# Designing a nanobody against an Enterococcus thioredoxin-like protein

How can a binder grip a surface where acidic side chains lie among exposed hydrophobic groups and open backbone? Charged and polar groups give up water on binding, so they need suitable partners, while nonpolar patches need a close fit. Our target, a thioredoxin-like fold domain-containing protein from Enterococcus, poses this problem.

Target sequence: MDISVIKGNLVNDFNGIKIGSDSAPKRLIEFINLRCPYCKQWFEESYDTLNTAVAEEKVQRVIKLLDKDKTSLQPGNIMHEYISADPKKTLIQLQQAFEIQATWGNLGLEAVAKYAEETLHFTQQANQNLQIEIRNEAEQANIKFVPTIVLEEHIFDESIDEKTLLAYIAE

Starting nanobody (VHH): QVQLVESGGGLVQVGGSLRLSCVVSGSFSSLSNMGWYRQAPGKRREMVADINYTGRTKYAGSVKGRFTISRDNAKKTSYLQMNNVKPEDTGVYYCRLSGSKTYWGQGTQVTVSS

Modelled complex:
Amino acid sequence: MDISVIKGNLVNDFNGIKIGSDSAPKRLIEFINLRCPYCKQWFEESYDTLNTAVAEEKVQRVIKLLDKDKTSLQPGNIMHEYISADPKKTLIQLQQAFEIQATWGNLGLEAVAKYAEETLHFTQQANQNLQIEIRNEAEQANIKFVPTIVLEEHIFDESIDEKTLLAYIAE
Amino acid sequence: QVQLVESGGGLVQVGGSLRLSCVVSGSFSSLSNMGWYRQAPGKRREMVADINYTGRTKYAGSVKGRFTISRDNAKKTSYLQMNNVKPEDTGVYYCRLSGSKTYWGQGTQVTVSS
């Protein structure tokens, strides 16, 4: 990913699902799509590191579920409508959705919605304005790829190693 | 370099009003959020109000209907109008500017007296 074209100063924490304390000095802003295999990789590989950093109040996670026009990612756009913003539920639902991504990620869009409701027992959220605002923010910042993570001046994707991630958190 | 300077804090009677101001200096994105956070003694810092570049606002439930955030982009200033203040509104109020990086003011004390 060519991060030199990303305008990180146009990204903010107004919108998104917030995990962790408002007292944390840093915001870890994550643009992800639930159908993206690299977003699954990011979520699963960073899970323990980020849970520890959140518990230690070093960061607050700001998860931005980014709707994409790419045909292969459109099933993710539907699943985004079913993720609760309640911090007690968000990470559990993301884990469940990513775990079985291959099952629902190849369904037609109506079938994805049925899967979320009937198999995963998720509840549709009234978040359409939020989804529009997140897309507009990503466009303004020139964020074309998922996952894109913004932590202060650092911009990276799922390929970051744990040592580098820990160093950025500790700065 | 970005600096945030709060003003307008002080002593206010229960049921009274107070207006906080935060002037931002330096180079920052016009798309940044401006916000107000507070920290009461022995408690964590909490969000009070947030306003994005389009003028959309968010409020903590405890202040909704009593506090109003606004911004003046030409003056690089955010305002927190605090009406009908309660003893639980006592604390240090911090101005916040957030984009990819977050900046905090030094804080201004608000004390609600009976």

Nothing here is measured: the structures are computed, and each change's effect is inferred from the modelled interface. Numbering is sequential along each chain and follows no antibody scheme. Every change is in the binder, and each trial is compared with the baseline, the best design so far.

## Trial 1

Should N33D + G99V be considered a gain-of-binding variant?

Prediction: No, it loses a great deal of binding, and no reliable pose emerges. In the baseline, Asn33 in CDR1 rests against target Asn12 and Phe14, while Gly99 in CDR3 grazes target Val11 to Asp13 and Ile29. A new acid near target Asp13 may be repelled, or valine may crowd the loop.

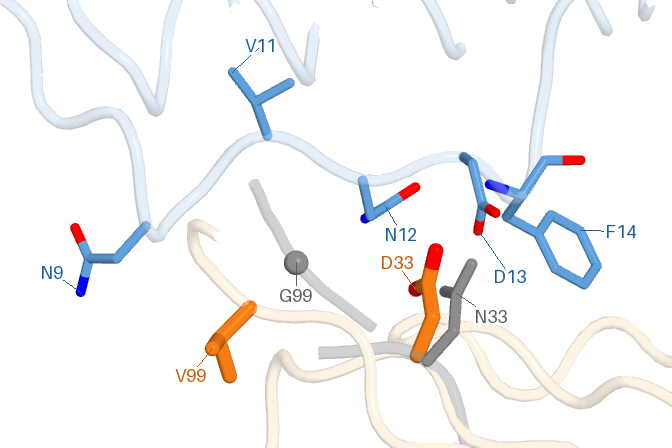
N33D + G99V overlaid on the baseline pose near target Asn12, Asp13 and Phe14, with old side chains gray, new ones orange and target residues blue. Here and below, any dashes link polar atoms that lie close in one sampled model; the text follows the consensus of the predictions, so the two can differ.

## Trial 2

Is the nanobody a worse binder than the baseline after S29Y + R96Q?

Prediction: Yes, far worse, with no dependable complex. Ser29 in CDR1 lies against target Asn9, and Arg96 in CDR3 forms a salt bridge with target Asp13, despite target Arg27 nearby. Neutral glutamine cannot supply that charge, though tyrosine's bulk may also hurt.

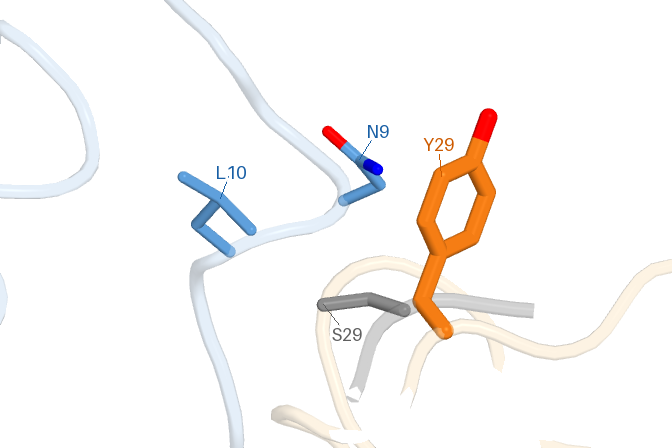
S29Y overlaid on the baseline pose beside target Asn9 and Leu10.

## Trial 3

Consider L31F + S32A. Does it raise, lower or preserve binding?

Prediction: It raises binding, and the pair joins the baseline. Phe31 in CDR1 covers target Leu10, as leucine did, and adds a backbone hydrogen bond to target Asn12. Neither serine nor alanine at binder position 32 touches the target consistently. The loop may sit better, but neither change can take sole credit.

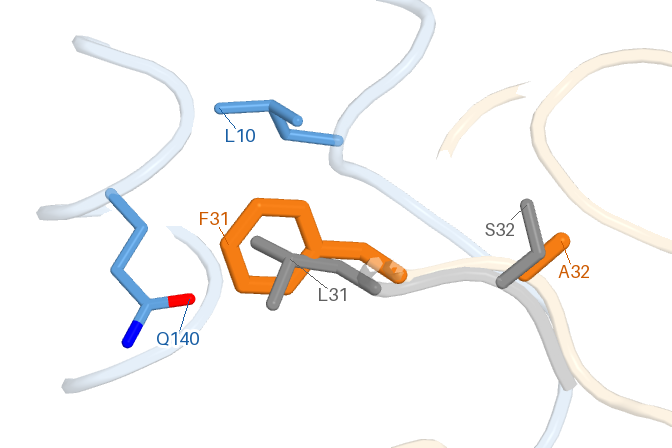
L31F + S32A near target Leu10 and Gln140.

## Trial 4

Does F31S + S100A gain binding?

Prediction: No, binding is about neutral, and the baseline stays. Ser31 keeps both the contact with target Leu10 and the backbone bond to target Asn12, so the ring appears dispensable. In CDR3, Ala100 retains serine's backbone pairing with target Val11 but loses its hydrogen bonds to target Glu152.

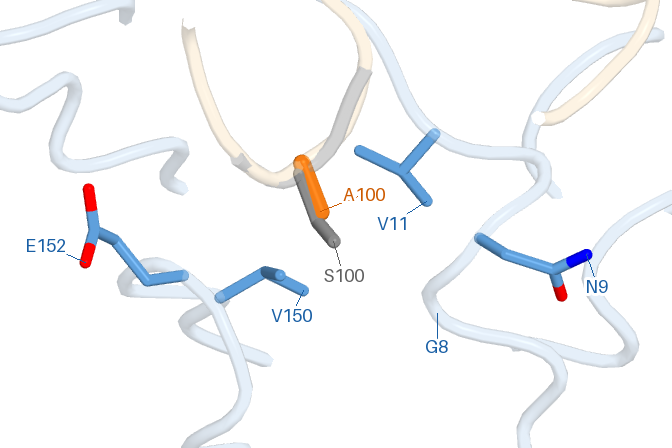
S100A near target Val11, Val150 and Glu152.

## Trial 5

Does S98G leave the nanobody a worse binder than the baseline?

Prediction: No, it binds far better, and Gly98 is carried forward. Ser98 in CDR3 hydrogen-bonds to target Asp13, whereas glycine only brushes target Asn12 and Asp13. Binder Phe31 now reaches target Gln140, and binder Asn33 leaves target Asn12. Extra room or backbone freedom plausibly outweighs the lost bond.

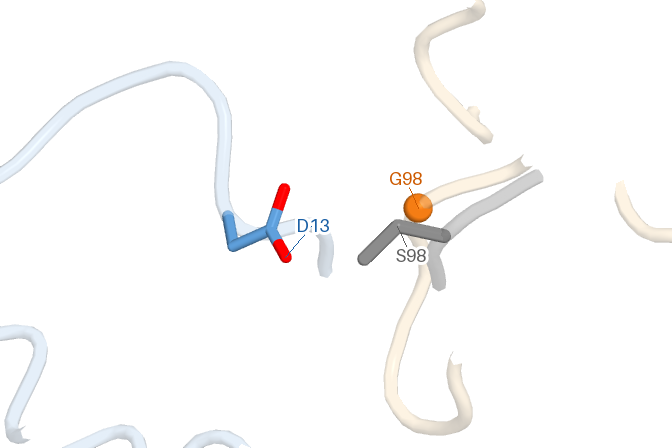
S98G beside target Asp13.

## Trial 6

Consider Y53F + R96V. Is binding raised, lowered or preserved?

Prediction: It falls sharply, leaving no credible pose. Tyr53 in CDR2 only skims target Asn12 and Gln140, and phenylalanine removes just its hydroxyl. Valine removes the charge that binder Arg96 offers target Asp13, which seems the likelier cause.

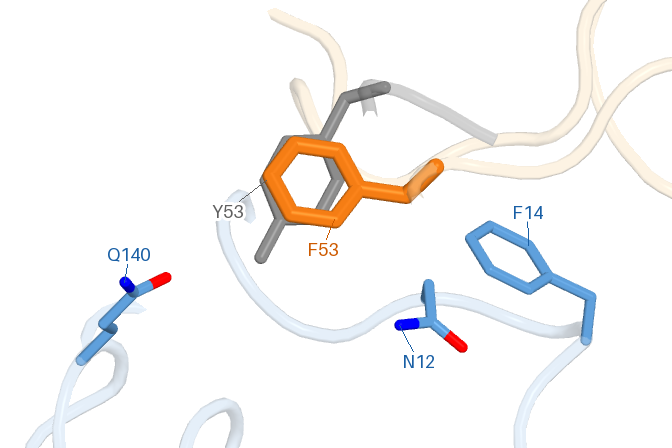
Y53F near target Asn12, Phe14 and Gln140.

## Trial 7

Should F31W + G99D count as a gain-of-binding variant?

Prediction: No, the loss is large and the pose becomes uncertain. Tryptophan enlarges the binder ring that lies against target Leu10 and Gln140. Aspartate puts bulk and negative charge where binder Gly99 skirts target Asp13. Either could upset the fit.

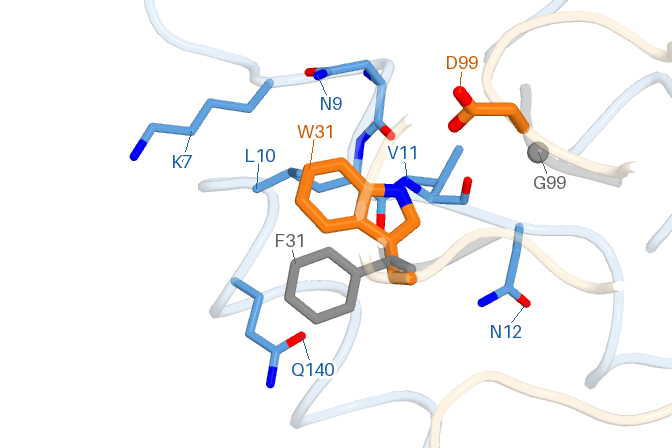
F31W + G99D overlaid on the baseline pose near target Leu10, Val11, Asn12 and Gln140.

## Trial 8

Is the nanobody worse than the baseline after S29A + G99S?

Prediction: Yes, it binds worse. Ala29 lacks the hydroxyl that now bonds Ser29 to the backbone of target Asn9, and Ser99 makes only glancing contacts, like glycine. Binder Ser100 gains a bond to the backbone of target Gly8, but binder Phe31 loses its links to target Asn12 and Gln140. CDR1 appears to loosen.

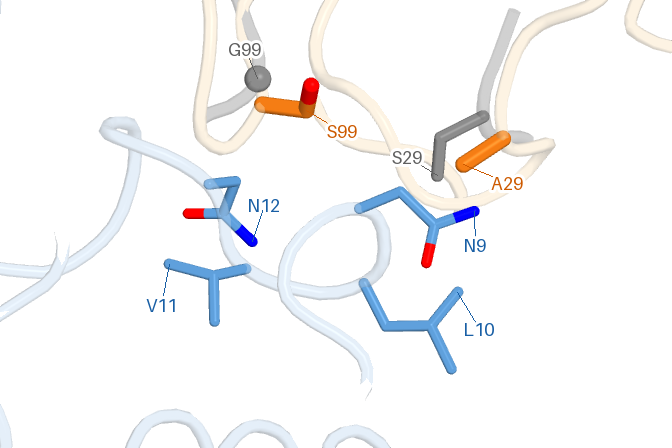
S29A + G99S near target Asn9, Leu10, Val11 and Asn12.

## Trial 9

Consider R96A. Does it raise, lower or preserve binding?

Prediction: It lowers binding greatly, with no convincing pose. Alanine cannot pair with target Asp13 as arginine does. This lone change isolates binder position 96 and suggests that the salt bridge is worth more than any repulsion from target Arg27.

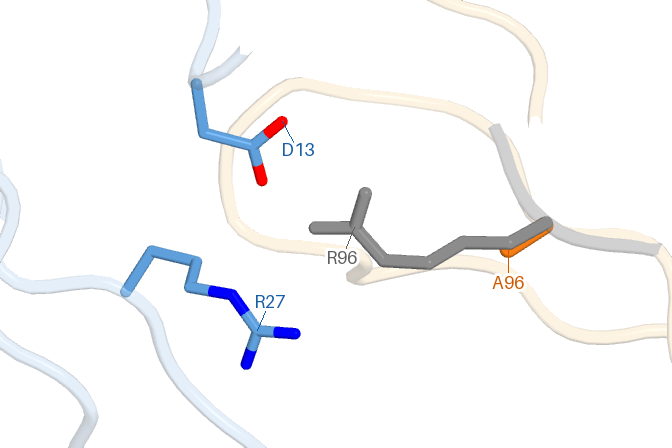
R96A overlaid on the baseline pose near target Asp13 and Arg27.

## Trial 10

Is Y53R + G98W a gain-of-binding variant?

Prediction: No, it loses heavily and finds no reliable pose. Arginine adds charge where binder Tyr53 skims target Asn12 and Gln140. Tryptophan replaces binder Gly98 beside target Asn12 and Asp13. Since even serine fares worse than glycine there, crowding is a reasonable guess.

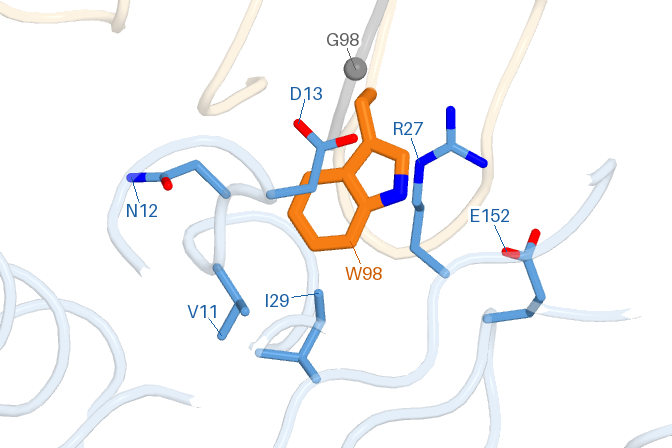
G98W near target Asn12, Asp13, Arg27 and Ile29.

## Trial 11

Does the nanobody bind worse than the baseline with S29L + S100E?

Prediction: Yes, much worse, and its placement is uncertain. Leucine cannot reproduce the hydrogen bond from binder Ser29 to target Asn9. Binder Ser100 pairs with the backbone of target Val11 and Glu152, so a glutamate here probably faces a like charge.

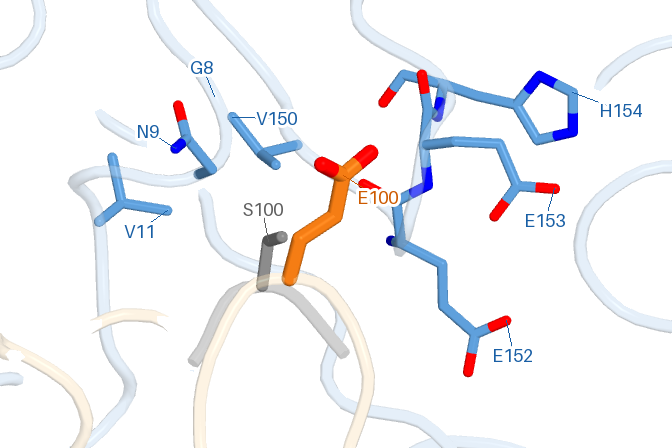
S100E overlaid on the baseline pose near target Val11, Glu152 and Glu153.

## Trial 12

Consider R96K + S100G. What happens to binding?

Prediction: It is roughly preserved, and the baseline stands. Lys96 keeps the salt bridge to target Asp13, and Gly100 keeps the backbone pairing with target Val11 and Glu152. Binder Phe31 loses its bond to target Asn12, while binder Asn33 and Met47 gain bonds to target Phe14 and Asp22, respectively. Retaining the charge and backbone pairing may be enough.

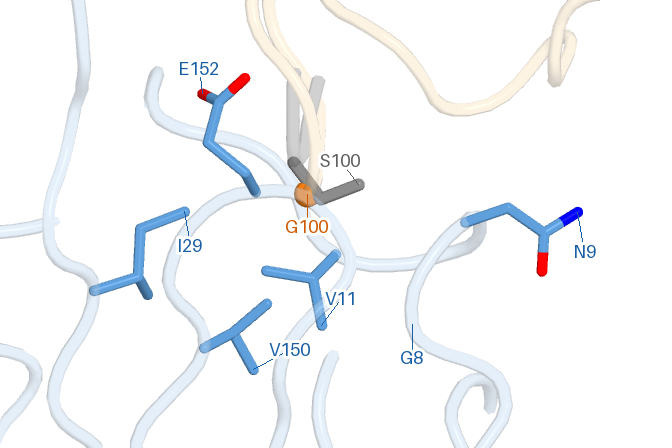
S100G near target Val11, Ile29 and Glu152.

## Trial 13

Should N33L + G99R be considered a gain of binding?

Prediction: No, it is a large loss, without a trustworthy pose. Binder Asn33 now hydrogen-bonds to target Asp13 and touches target Phe14, and leucine cannot make that bond. Arg99 might seem suited to nearby acids, but it may not fit where glycine does.

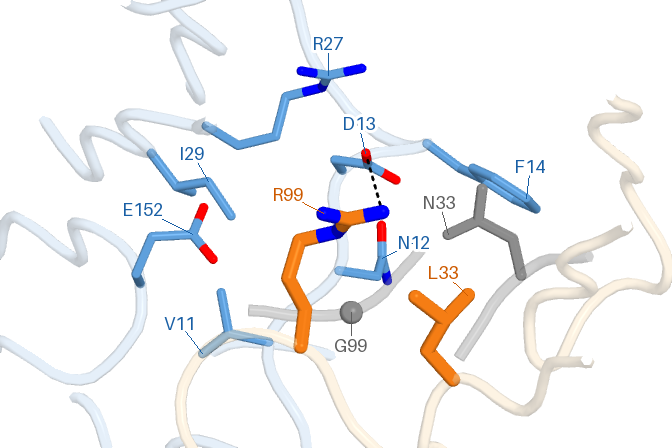
N33L + G99R near target Asp13, Phe14, Arg27 and Glu152.

## Trial 14

Is the nanobody a worse binder than the baseline after N52Q + R96K?

Prediction: Yes, it binds worse. Gln52 in CDR2 lies against target Phe14, as asparagine did. Lys96 still pairs with target Asp13 but now approaches target Lys18 as well as Arg27, and binder Phe31 loses its bond to target Asn12. Lysine is tolerated in trial 12, which casts suspicion on the longer glutamine without isolating it.

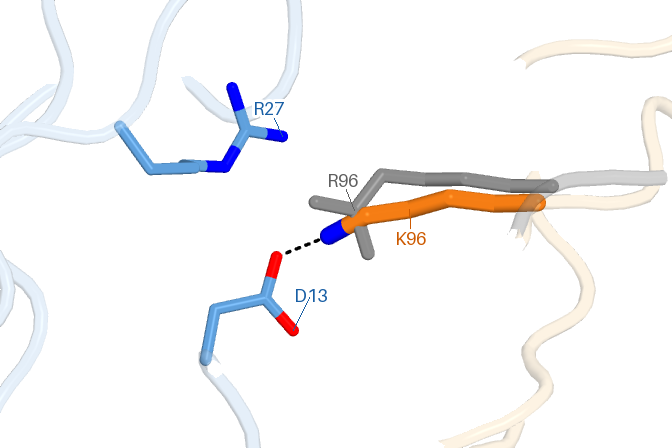
R96K near target Asp13 and Arg27.

## Trial 15

Consider R96H + S100F. Does binding rise, fall or hold?

Prediction: It falls steeply, and no dependable complex forms. Histidine is shorter than arginine and mostly neutral, so it is probably a poor partner for target Asp13. Phenylalanine may also obstruct the backbone pairing of binder position 100 with target Val11 and Glu152.

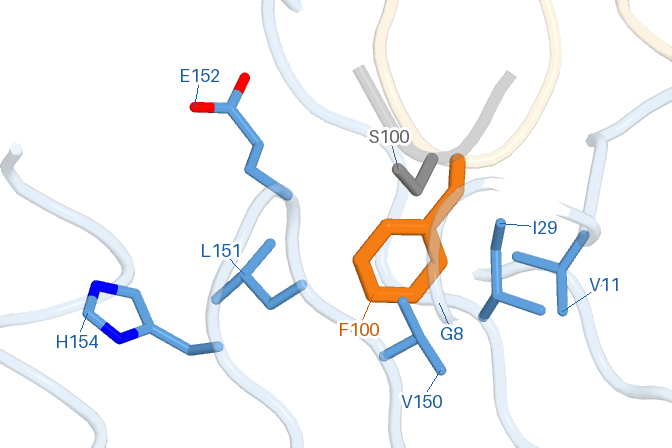
S100F overlaid on the baseline pose near target Val11, Ile29, Val150 and Glu152.

## Trial 16

Does N33I + K58L gain binding?

Prediction: No, it loses a great deal. Ile33 and, in CDR2, Leu58 both still touch target Phe14. However, the hydrogen bonds from Asn33 to target Asp13 and from Lys58 to the target Phe14 backbone disappear, as do backbone bonds from binder Phe31 and Ser100 to target Asn12 and Glu152. Even with a new salt bridge from binder Asp50 to target Lys18, nonpolar contact seems a poor substitute.

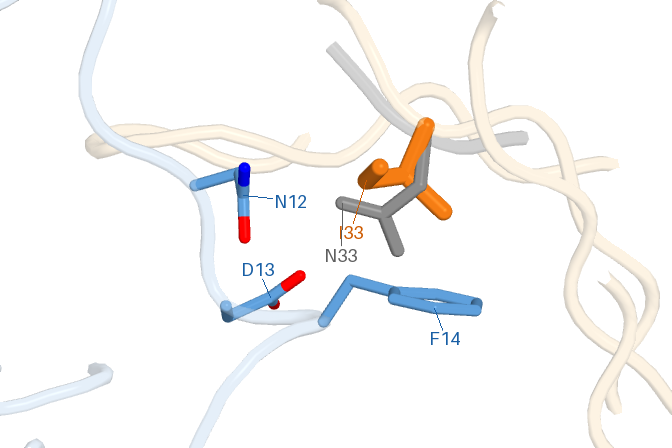
N33I near target Asn12, Asp13 and Phe14.

## Trial 17

Does K101R make the nanobody worse than the baseline?

Prediction: No, it binds about the same, and the change is not kept. Lys101 in CDR3 hardly reaches target Glu152, whereas arginine forms salt bridges with target Glu152 and Glu153. Competition from water may explain why these bring no clear benefit.

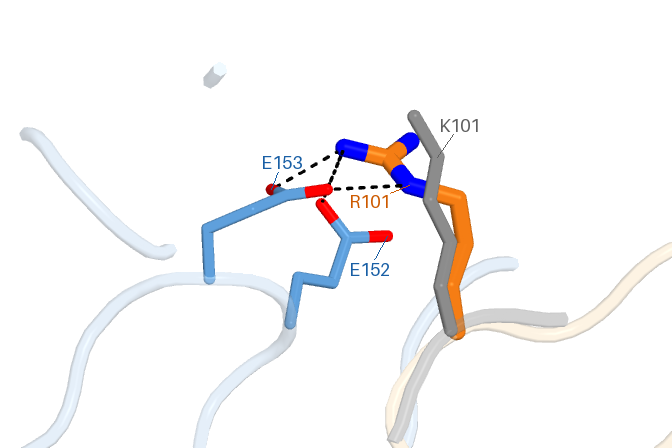
K101R beside target Glu152 and Glu153.

## Trial 18

Consider R56K + T102S. Does it raise, lower or preserve binding?

Prediction: It raises binding, and both changes are kept. Lys56 in CDR2, like arginine, lies against target Phe14 and forms a salt bridge with target Glu133. Ser102 in CDR3, like threonine, grazes target Asp13, Pro25 and Arg27. Framework Met47 gains a backbone bond to target Asp22, but so do some poorer variants, so the contacts leave the gain unexplained.

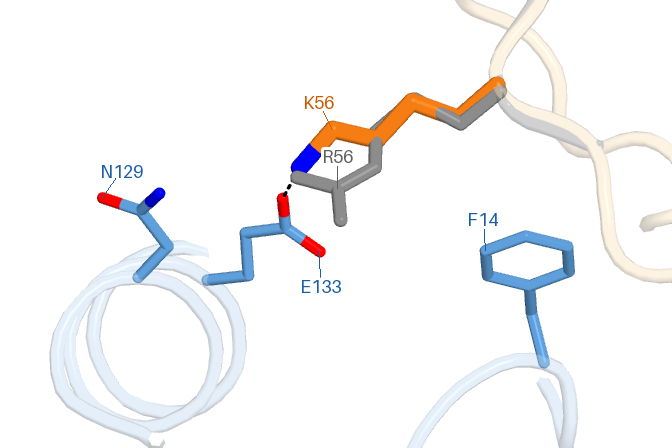
R56K near target Phe14, Asn129 and Glu133.

## What this target wants

The best design carries L31F + S32A + R56K + S98G + T102S. It has a confidently modelled interface and is predicted to bind far better than the start.

Final sequence: QVQLVESGGGLVQVGGSLRLSCVVSGSFSSFANMGWYRQAPGKRREMVADINYTGKTKYAGSVKGRFTISRDNAKKTSYLQMNNVKPEDTGVYYCRLGGSKSYWGQGTQVTVSS

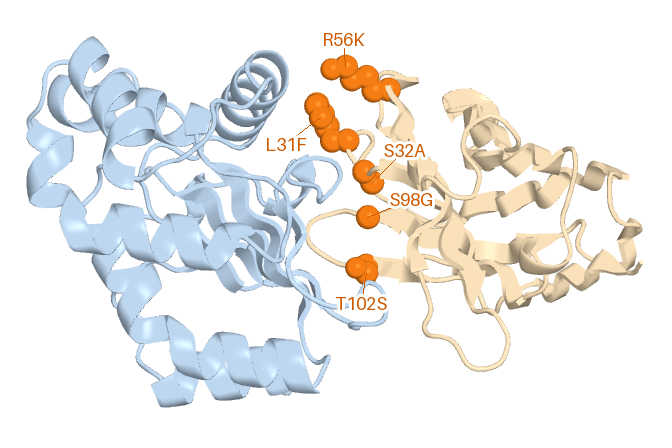
The final complex, with the target pale blue, the binder pale orange and side chains that differ from the start as orange spheres.

The predictions favor a positive side chain at binder position 96 to meet target Asp13: arginine, or possibly lysine. They also favor a compact CDR3, with glycine at 98 and 99 and a small residue at 100 whose backbone can pair with target Val11 and Glu152. Of these positions, only 96 and 98 are tested alone.

Around that core, the favored binder keeps polar side chains: Ser29 for the target Asn9 backbone, Asn33 for target Asp13 and Lys58 for the target Phe14 backbone. Binder Asn52 and Lys56 help cover target Phe14, with Lys56 also pairing with target Glu133. Binder position 31 meets target Leu10 but does not appear to need a ring. At the edge, framework Tyr37, Arg45 and Met47 meet target Asp22 and Ser23, and framework Arg44 pairs with target Glu57.

The predictions argue against neutralizing binder position 96 and, less directly, against bulky or acidic side chains at 98 to 100 and nonpolar replacements for the hydrogen-bonding residues. Here they reward room for the CDR3 backbone more than extra salt bridges at the rim.